Mutating a minibinder against an IS200-like transposase domain

The target was a transposase IS200-like domain-containing protein from the FCB group of bacteria, and the sequence used may represent just one domain of it. Its binding site was mostly helical, with small and hydrophobic residues bordered by charged side chains. The binder was a helical minibinder of 74 residues. All structures and binding effects described here were computed, and none were measured.

Target sequence: MSTYTQFLYQLVFGSKDHSAFLSSKNREILFAYIAGILKNKSCHSYIVGGAVNHIHIITHIHPTICPAYLNKDIKEATHAMICRERSLFQNFPGWQVGYSGFTYHISSKQPLIKYVMNQEEHHKSVSFKDELISMLKENDIEYKEEYLFI

Starting binder sequence: GRRLSPAERRARMARMREFFARERMDEDAEEFLDLLEKMVERGEITAERAEMFVEALLERRGRNVEEFRRFLRQ

Folding the sequences together gives this model.
């Protein structure tokens, strides 16, 4: 008998104070690094994307992996890499405490991938804060606005 | 994974760079491989782990990972 699971998540987190630190070039390096971290942890990522100040991850999370610990491990590994690779990354303020996580039916996979692929265009007119607020409201999650900036 | 000698690690990384050249991977992919090479040289990851990072990049780019694996075995 085999185990069959479909645990589709979006994980979202941003820089302290939502401060911009990612260029179009160093973003791609960071996204690829995150995809590799996920693969090393048996989590199949469909897409890693984001914009100048935040990350969106669309991934399956292996049933033995705690989402909170996964997010912590990603933040710690990326923080260390960003701080070491000063020629690639400048002005990193650190990651904001916390993250957002949402689960989805598999039918949402392709729309989510398209949404994450379009992050640069989306954020020409929508701030990360407003995006995050919209996602929290859409998922009926209570929040305190002041915590969105820490 | 078994520890590779420094020469074996360099050869494995060079093989991956040959694959990138053959597949005409873009500049961002080449920079990612440069990062992985530095991490392997510093002992932060093994060459086996670096291969997994490359596989994740190839999947992200819609490339055939099994072709990459076959190329490395040659």
């Amino acid at each position: 008998m085999s185990t069959y699971t479909q645990f589709l998540y979006q994980l979202v987190f941003g820089s302290k104070d939502h401060s911009a630190f990612l260029s179009s070039k160093n973003r791609e390096i960071l996204f690829a690094y995150i995809a590799g971290i996920l693969k090393n942890k048996s989590c199949h990522s469909y897409i890693v994307g984001g914009a100048v100040n935040h990350i969106h991850i669309i991934t399956h999370i292996h049933p033995t992996i705690c989402p909170a610990y996964l997010n912590k491990d990603i933040k710690e590994a990326t923080h260390a890499m960003i701080c070491r690779e000063r020629s690639l990354f400048q002005n990193f303020p650190g990651w904001q405490v916390g993250y957002s996580g949402f689960t989805y039916h598999i039918s949402s996979k392709q729309p989510l991938i398209k949404y994450v692929m379009n992050q640069e265009e989306h954020h020409k007119s929508v701030s990360f804060k407003d995006e995050l607020i919209s996602m929290l409201k859409e998922n009926d999650i209570e929040y305190k606005e002041e915590y969105l900036f820490i | 994974g078994r520890r590779l000698s420094p020469a074996e690690r360099r050869a494995r990384m060079a093989r991956m760079r040959e694959f990138f050249a053959r597949e005409r991977m873009d500049e961002d992919a080449e920079e990612f491989l440069d990062l992985l090479e530095k991490m392997v040289e510093r002992g932060e990851i093994t060459a086996e782990r670096a291969e997994m990072f490359v596989e994740a990049l190839l999947e992200r780019r819609g490339r055939n990972v099994e072709e990459f694996r076959r190329f490395l075995r040659q």

On the target, the site took in a helical stretch from K25 to N40, the strand residue V48, and a patch from M81 to L88. The binder faced it mainly with its second and third helices. Each variant carried one mutation and was compared with the running best, which at first was the starting design.

The F53W variant was scored, and the predicted verdict was strongly detrimental. F53, on the binder's third helix, had rested against target Y33, G36 and I37. With tryptophan there, the model could not place the binder reliably. Glycine leaves a shallow hollow on a helix surface, and the larger double ring may not have fitted the one at G36.

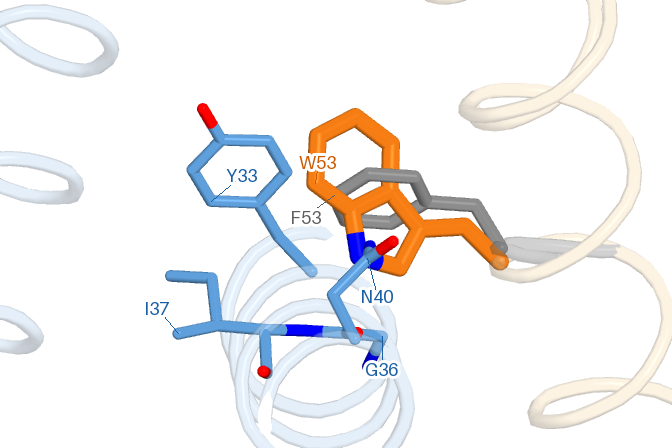
F53W laid onto the earlier design's pose, with the old side chain in gray, the new one in orange, and target Y33, G36, I37 and N40 in blue. Each close-up shows one of several predicted models, with close polar atoms joined by dashes; the discussion ignores those that don't recur across predictions.

In this model, F53Y appeared to leave the binder far worse at binding the target. Tyrosine adds only a hydroxyl to the ring that had touched target Y33, G36 and I37, yet no dependable complex emerged. The extra length may have crowded that surface, although this could not be checked without a pose.

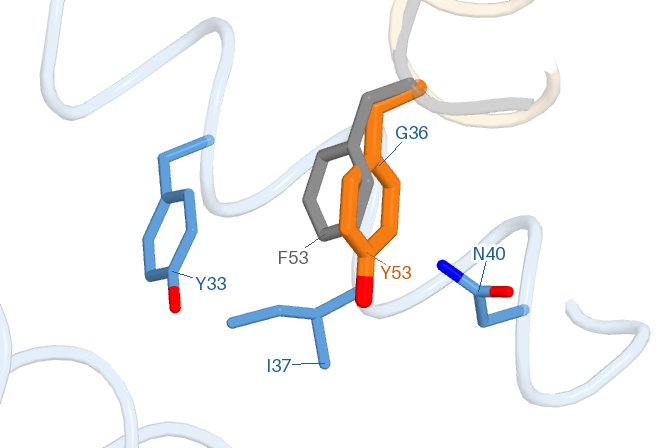
F53Y laid onto the earlier design's pose, with target Y33, G36, I37 and N40.

The sequence containing K38R was predicted to bind the target much more tightly. On the binder's second helix, lysine and arginine both formed a salt bridge with target E85, so the contacts alone did not explain the gain. Arginine reaches farther and can hydrogen-bond to both oxygens of a carboxylate, which may have made a better bridge. This variant became the running best.

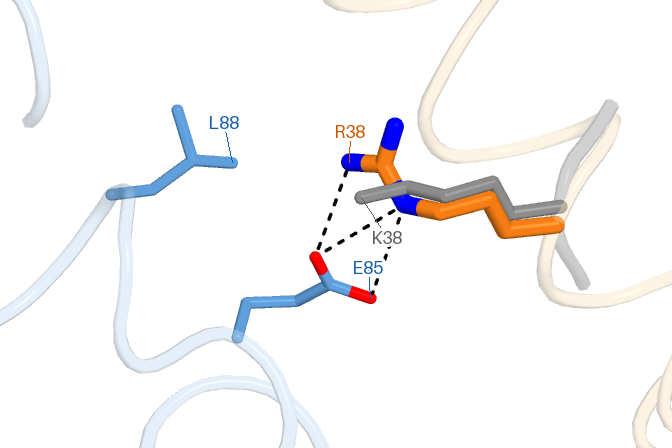
Close-up of K38R with target E85 and L88.

The D28T change was predicted to help binding. Binder D28, also on the second helix, had formed a salt bridge with target K25. Threonine gave that up and leaned on target I29, while binder R60 gained contact with target A35. An uncharged residue plausibly suited a spot beside the hydrophobic I29 and the acidic E28 of the target. D28T joined K38R in the running best.

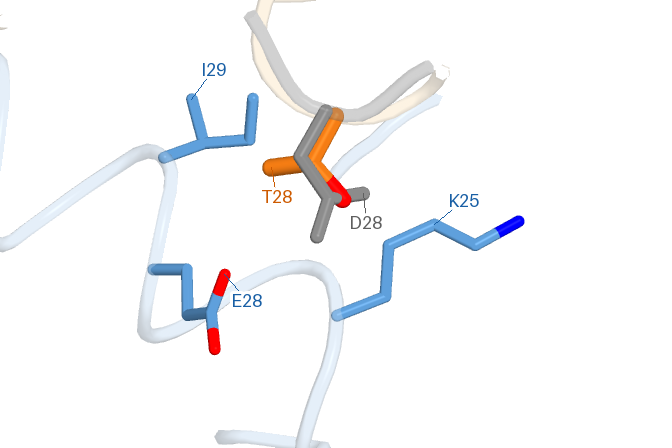
Close-up of D28T with target K25, E28 and I29.

The R42K variant was dropped, as it was expected to bind the target worse. Binder R42, on the second helix, had lain against target R84 and formed a salt bridge with target E85. Lysine lost both interactions while keeping its positive charge near R84. It seemed to pay the cost of repulsion without the compensation offered by arginine's longer reach and flat, stackable tip.

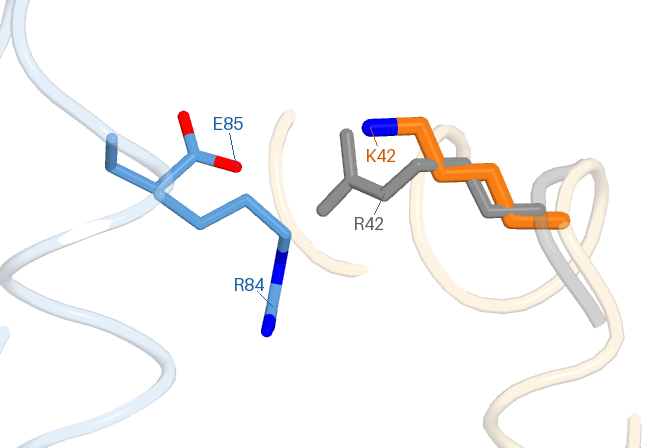
Close-up of R42K with target R84 and E85.

Scoring the R60Y variant gave a prediction of weaker binding. From the binder's third helix, R60 had run across target F31, A32 and A35 and hydrogen-bonded to the backbone of target V48. Tyrosine touched target E28 and F31, and binder T28 also picked up target E28, but the alanine contacts and the hydrogen bond disappeared. A rigid ring apparently could not follow the arginine's path.

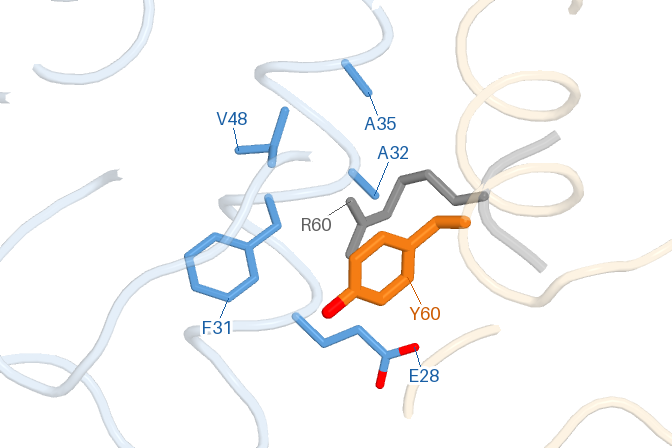
Close-up of R60Y with target E28, F31, A32, A35 and V48.

In the model, F32H left the binder much less able to bind the target. F32, on the binder's second helix, had sat against target I29, A32 and Y33. With histidine, the position of the binder became uncertain. A smaller, more polar ring was probably a poor match for this largely nonpolar patch.

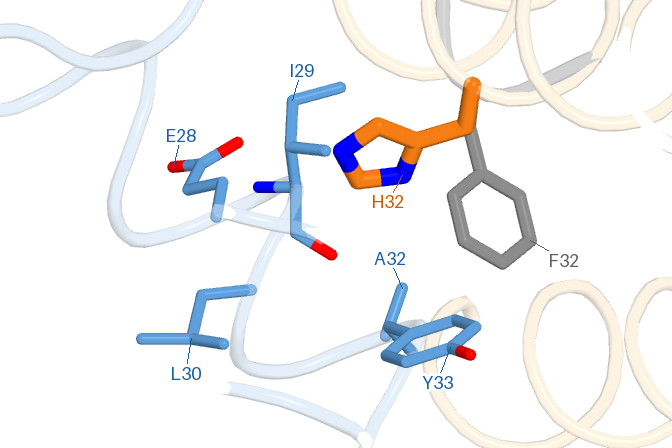
F32H laid onto the earlier design's pose, with target E28, I29, L30, A32 and Y33.

The sequence carrying F53V was expected to bind far more loosely. Valine kept target Y33 and G36 but no longer reached I37. Elsewhere, binder T28 gained target K25 and binder M39 gained target M81, while binder A56 lost target K39 and binder R60 lost target A35. The scattered changes suggested a shifted fit, perhaps because valine branches close to the backbone and sits poorly in a helix.

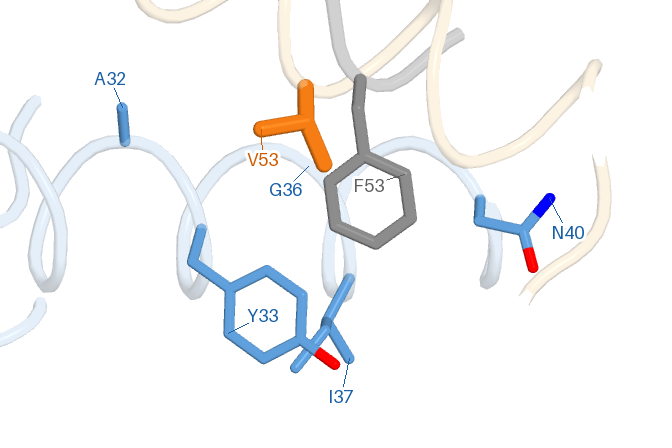
Close-up of F53V with target A32, Y33, G36, I37 and N40.

The T28L change was about neutral for predicted binding. Leucine kept the threonine's contact with target I29 and added one with target E28, to no clear benefit. Both uncharged residues evidently served here, and extra hydrophobic bulk seemed unnecessary. The running best kept T28.

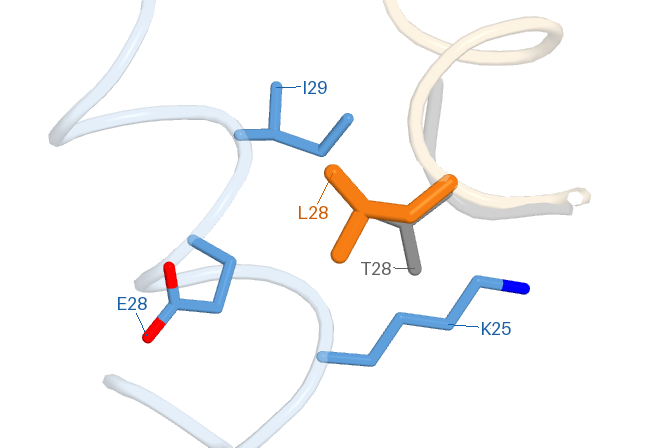
Close-up of T28L with target K25, E28 and I29.

The M52G variant brought no real gain or loss in computed binding. Methionine, on the binder's third helix, had rested on target K39 and N40, whereas glycine only grazed them. Since the whole side chain could be removed, its contact with these polar residues probably contributed little. M52 stayed in the running best.

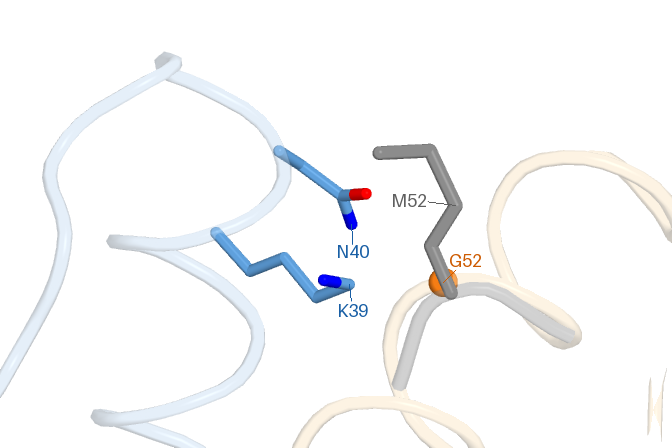
Close-up of M52G with target K39 and N40.

When R60F was scored, the predicted effect was strongly detrimental. Phenylalanine lost the arginine's packing against target F31, A32 and A35 and made only faint contact with target V48, to whose backbone its ring could offer no hydrogen bond. Together with the tyrosine result, this suggested a need for a long, flexible side chain ending in a hydrogen-bond donor.

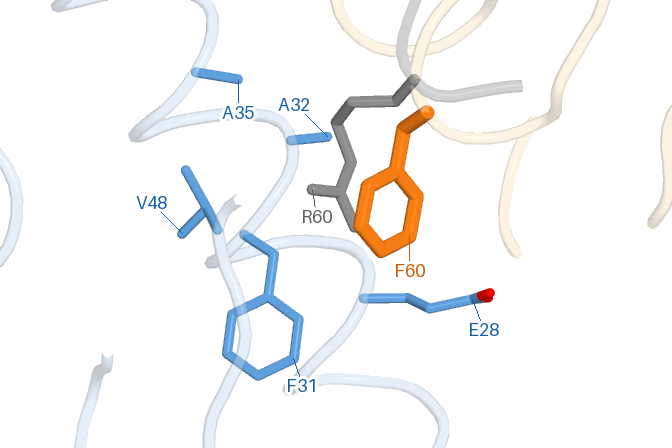
Close-up of R60F with target E28, F31, A32, A35 and V48.

In this model, R42E appeared to make the binder a far poorer partner for the target. A negative charge might have been expected to pair with target R84, but glutamate hardly reached it, and the bridge to target E85 was gone. Binder F32, A56 and R60 also lost contact with target I29, K39 and A35, respectively. Like lysine, glutamate could not engage R84 and E85 together, and it may also have been repelled by E85.

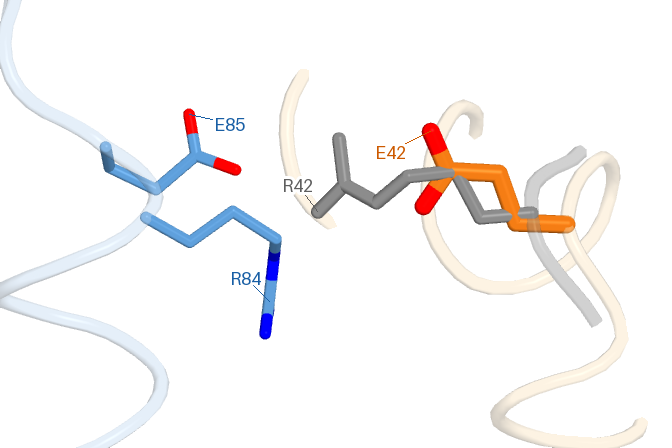
Close-up of R42E with target R84 and E85.

The sequence containing E31L was predicted to bind about as tightly as the running best. On the binder's second helix, E31 had formed a salt bridge with target K25. Leucine replaced this with packing against target K25, I29 and L88. Either the trade was even or neither interaction counted for much, and the mutation was not carried forward.

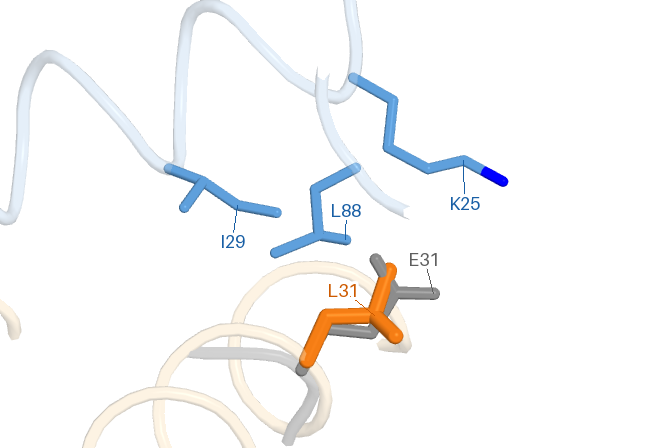
Close-up of E31L with target K25, I29 and L88.

The F53N change made little difference to modelled binding and was not kept. Of the phenylalanine's partners, asparagine retained only target G36. Binder M39 gained target M81, while binder E44 and A56 lost their packing on target R84 and K39. The contacts did not explain why asparagine was tolerated when valine was not. The position may have been more sensitive to an ill-fitting shape than to lost hydrophobic contact.

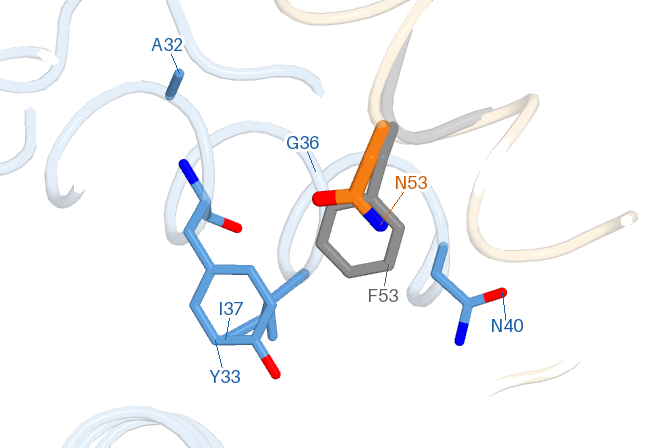
Close-up of F53N with target A32, Y33, G36, I37 and N40.

The E44M variant was neither a gain nor a loss in the prediction. In the loop between the binder's second and third helices, E44 had both packed against target R84 and formed a salt bridge with it. Methionine kept only the packing, and binder F32 slipped off target I29. The bridge therefore seemed dispensable, as those exposed to water often are. The running best retained E44.

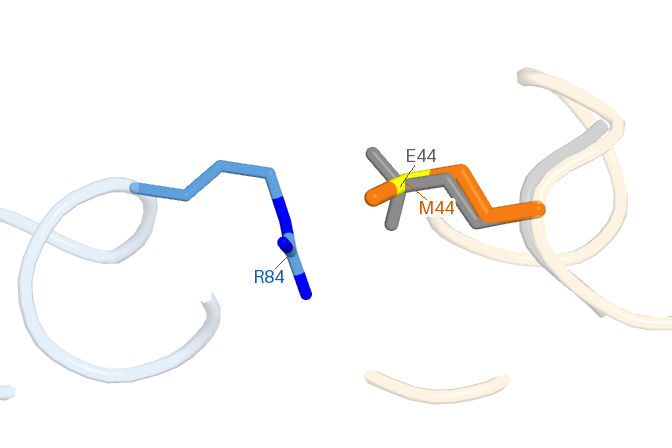
Close-up of E44M with target R84.

Scoring the L35N variant returned a strongly unfavorable prediction. L35, on the binder's second helix, had nestled against target M81 and E85, and with asparagine the model found no trustworthy arrangement of the two proteins. The polar amide probably could not replace leucine's hydrophobic contact with M81, and asparagine may also have weakened the helix.

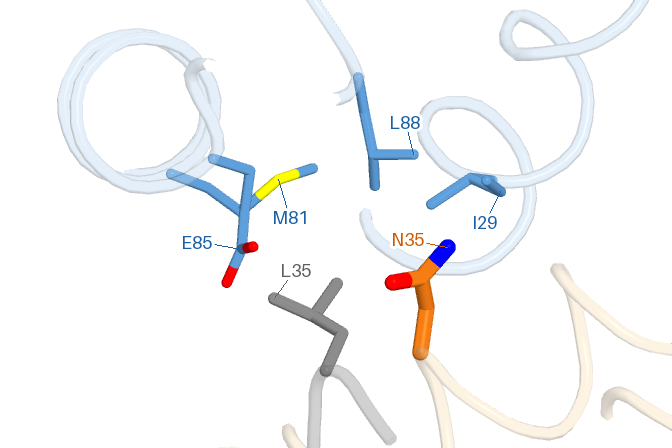
L35N laid onto the earlier design's pose, with target I29, M81, E85 and L88.

In the model, F32A left the binder far worse at binding the target. The alanine still touched target I29 but lost target A32 and Y33. Binder L57 gained target A32 and binder T28 gained target K25, while binder A56 and R60 came away from target K39 and A35. Taken with the histidine result, this implied that the patch needed a side chain that was both large and nonpolar.

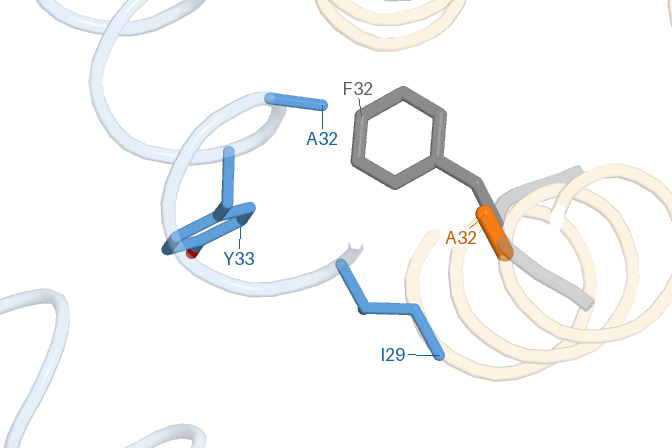
Close-up of F32A with target I29, A32 and Y33.

The sequence containing E31R was expected to bind with roughly unchanged strength. Arginine turned the salt bridge with target K25 into a meeting of like charges, but it packed against target K25 and I29 and hydrogen-bonded to target N26. Binder T28 also gained contact with target E28. With acidic, hydrophobic and basic residues all faring alike, position 31 appeared permissive, and the running best stayed as it was.

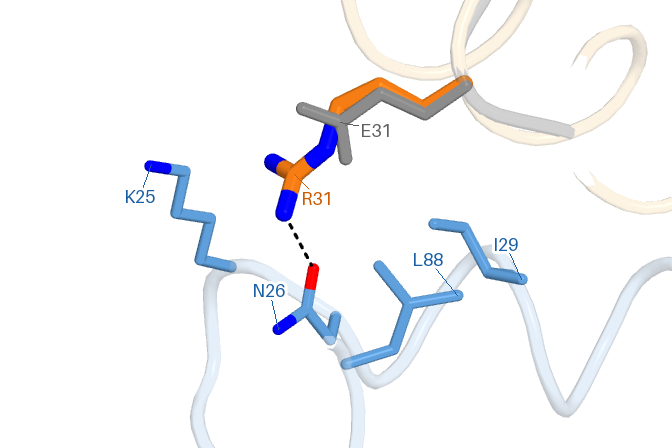
Close-up of E31R with target K25, N26, I29 and L88.

The best design overall carried K38R and D28T, and it was predicted to bind far better than the starting design, with a confidently modelled interface.

Final binder sequence: GRRLSPAERRARMARMREFFARERMDETAEEFLDLLERMVERGEITAERAEMFVEALLERRGRNVEEFRRFLRQ

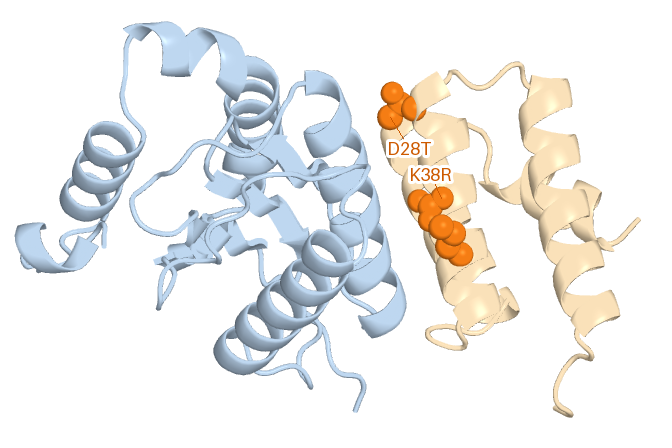
The whole final complex, with the target in pale blue, the binder in pale orange, and the side chains that differ from the start as orange spheres.

Against this target, the predictions favored hydrophobic anchors on the binder's second helix: a large nonpolar ring, F32, over target I29, A32 and Y33, and L35 against target M81. Polar replacements at either position, and trimming F32 to alanine, were changes to avoid. On the third helix, F53 suited the surface around target G36. Larger rings and valine fared very badly there, although the tolerance of asparagine showed that a ring was not essential.

The predictions also favored arginine at three binder positions. R38 paired with target E85, R42 engaged target R84 and E85 together, and R60 crossed target F31, A32 and A35 to reach the backbone of V48. Lysine was a poorer choice at 38 and 42, as were glutamate at 42 and aromatic rings at 60, so side-chain shape seemed to matter alongside charge. At binder position 28, an uncharged residue touching target I29 was preferred to aspartate. Binder positions 31, 44 and 52 accepted the mutations tried with little predicted effect, even when a salt bridge or a whole side chain was removed.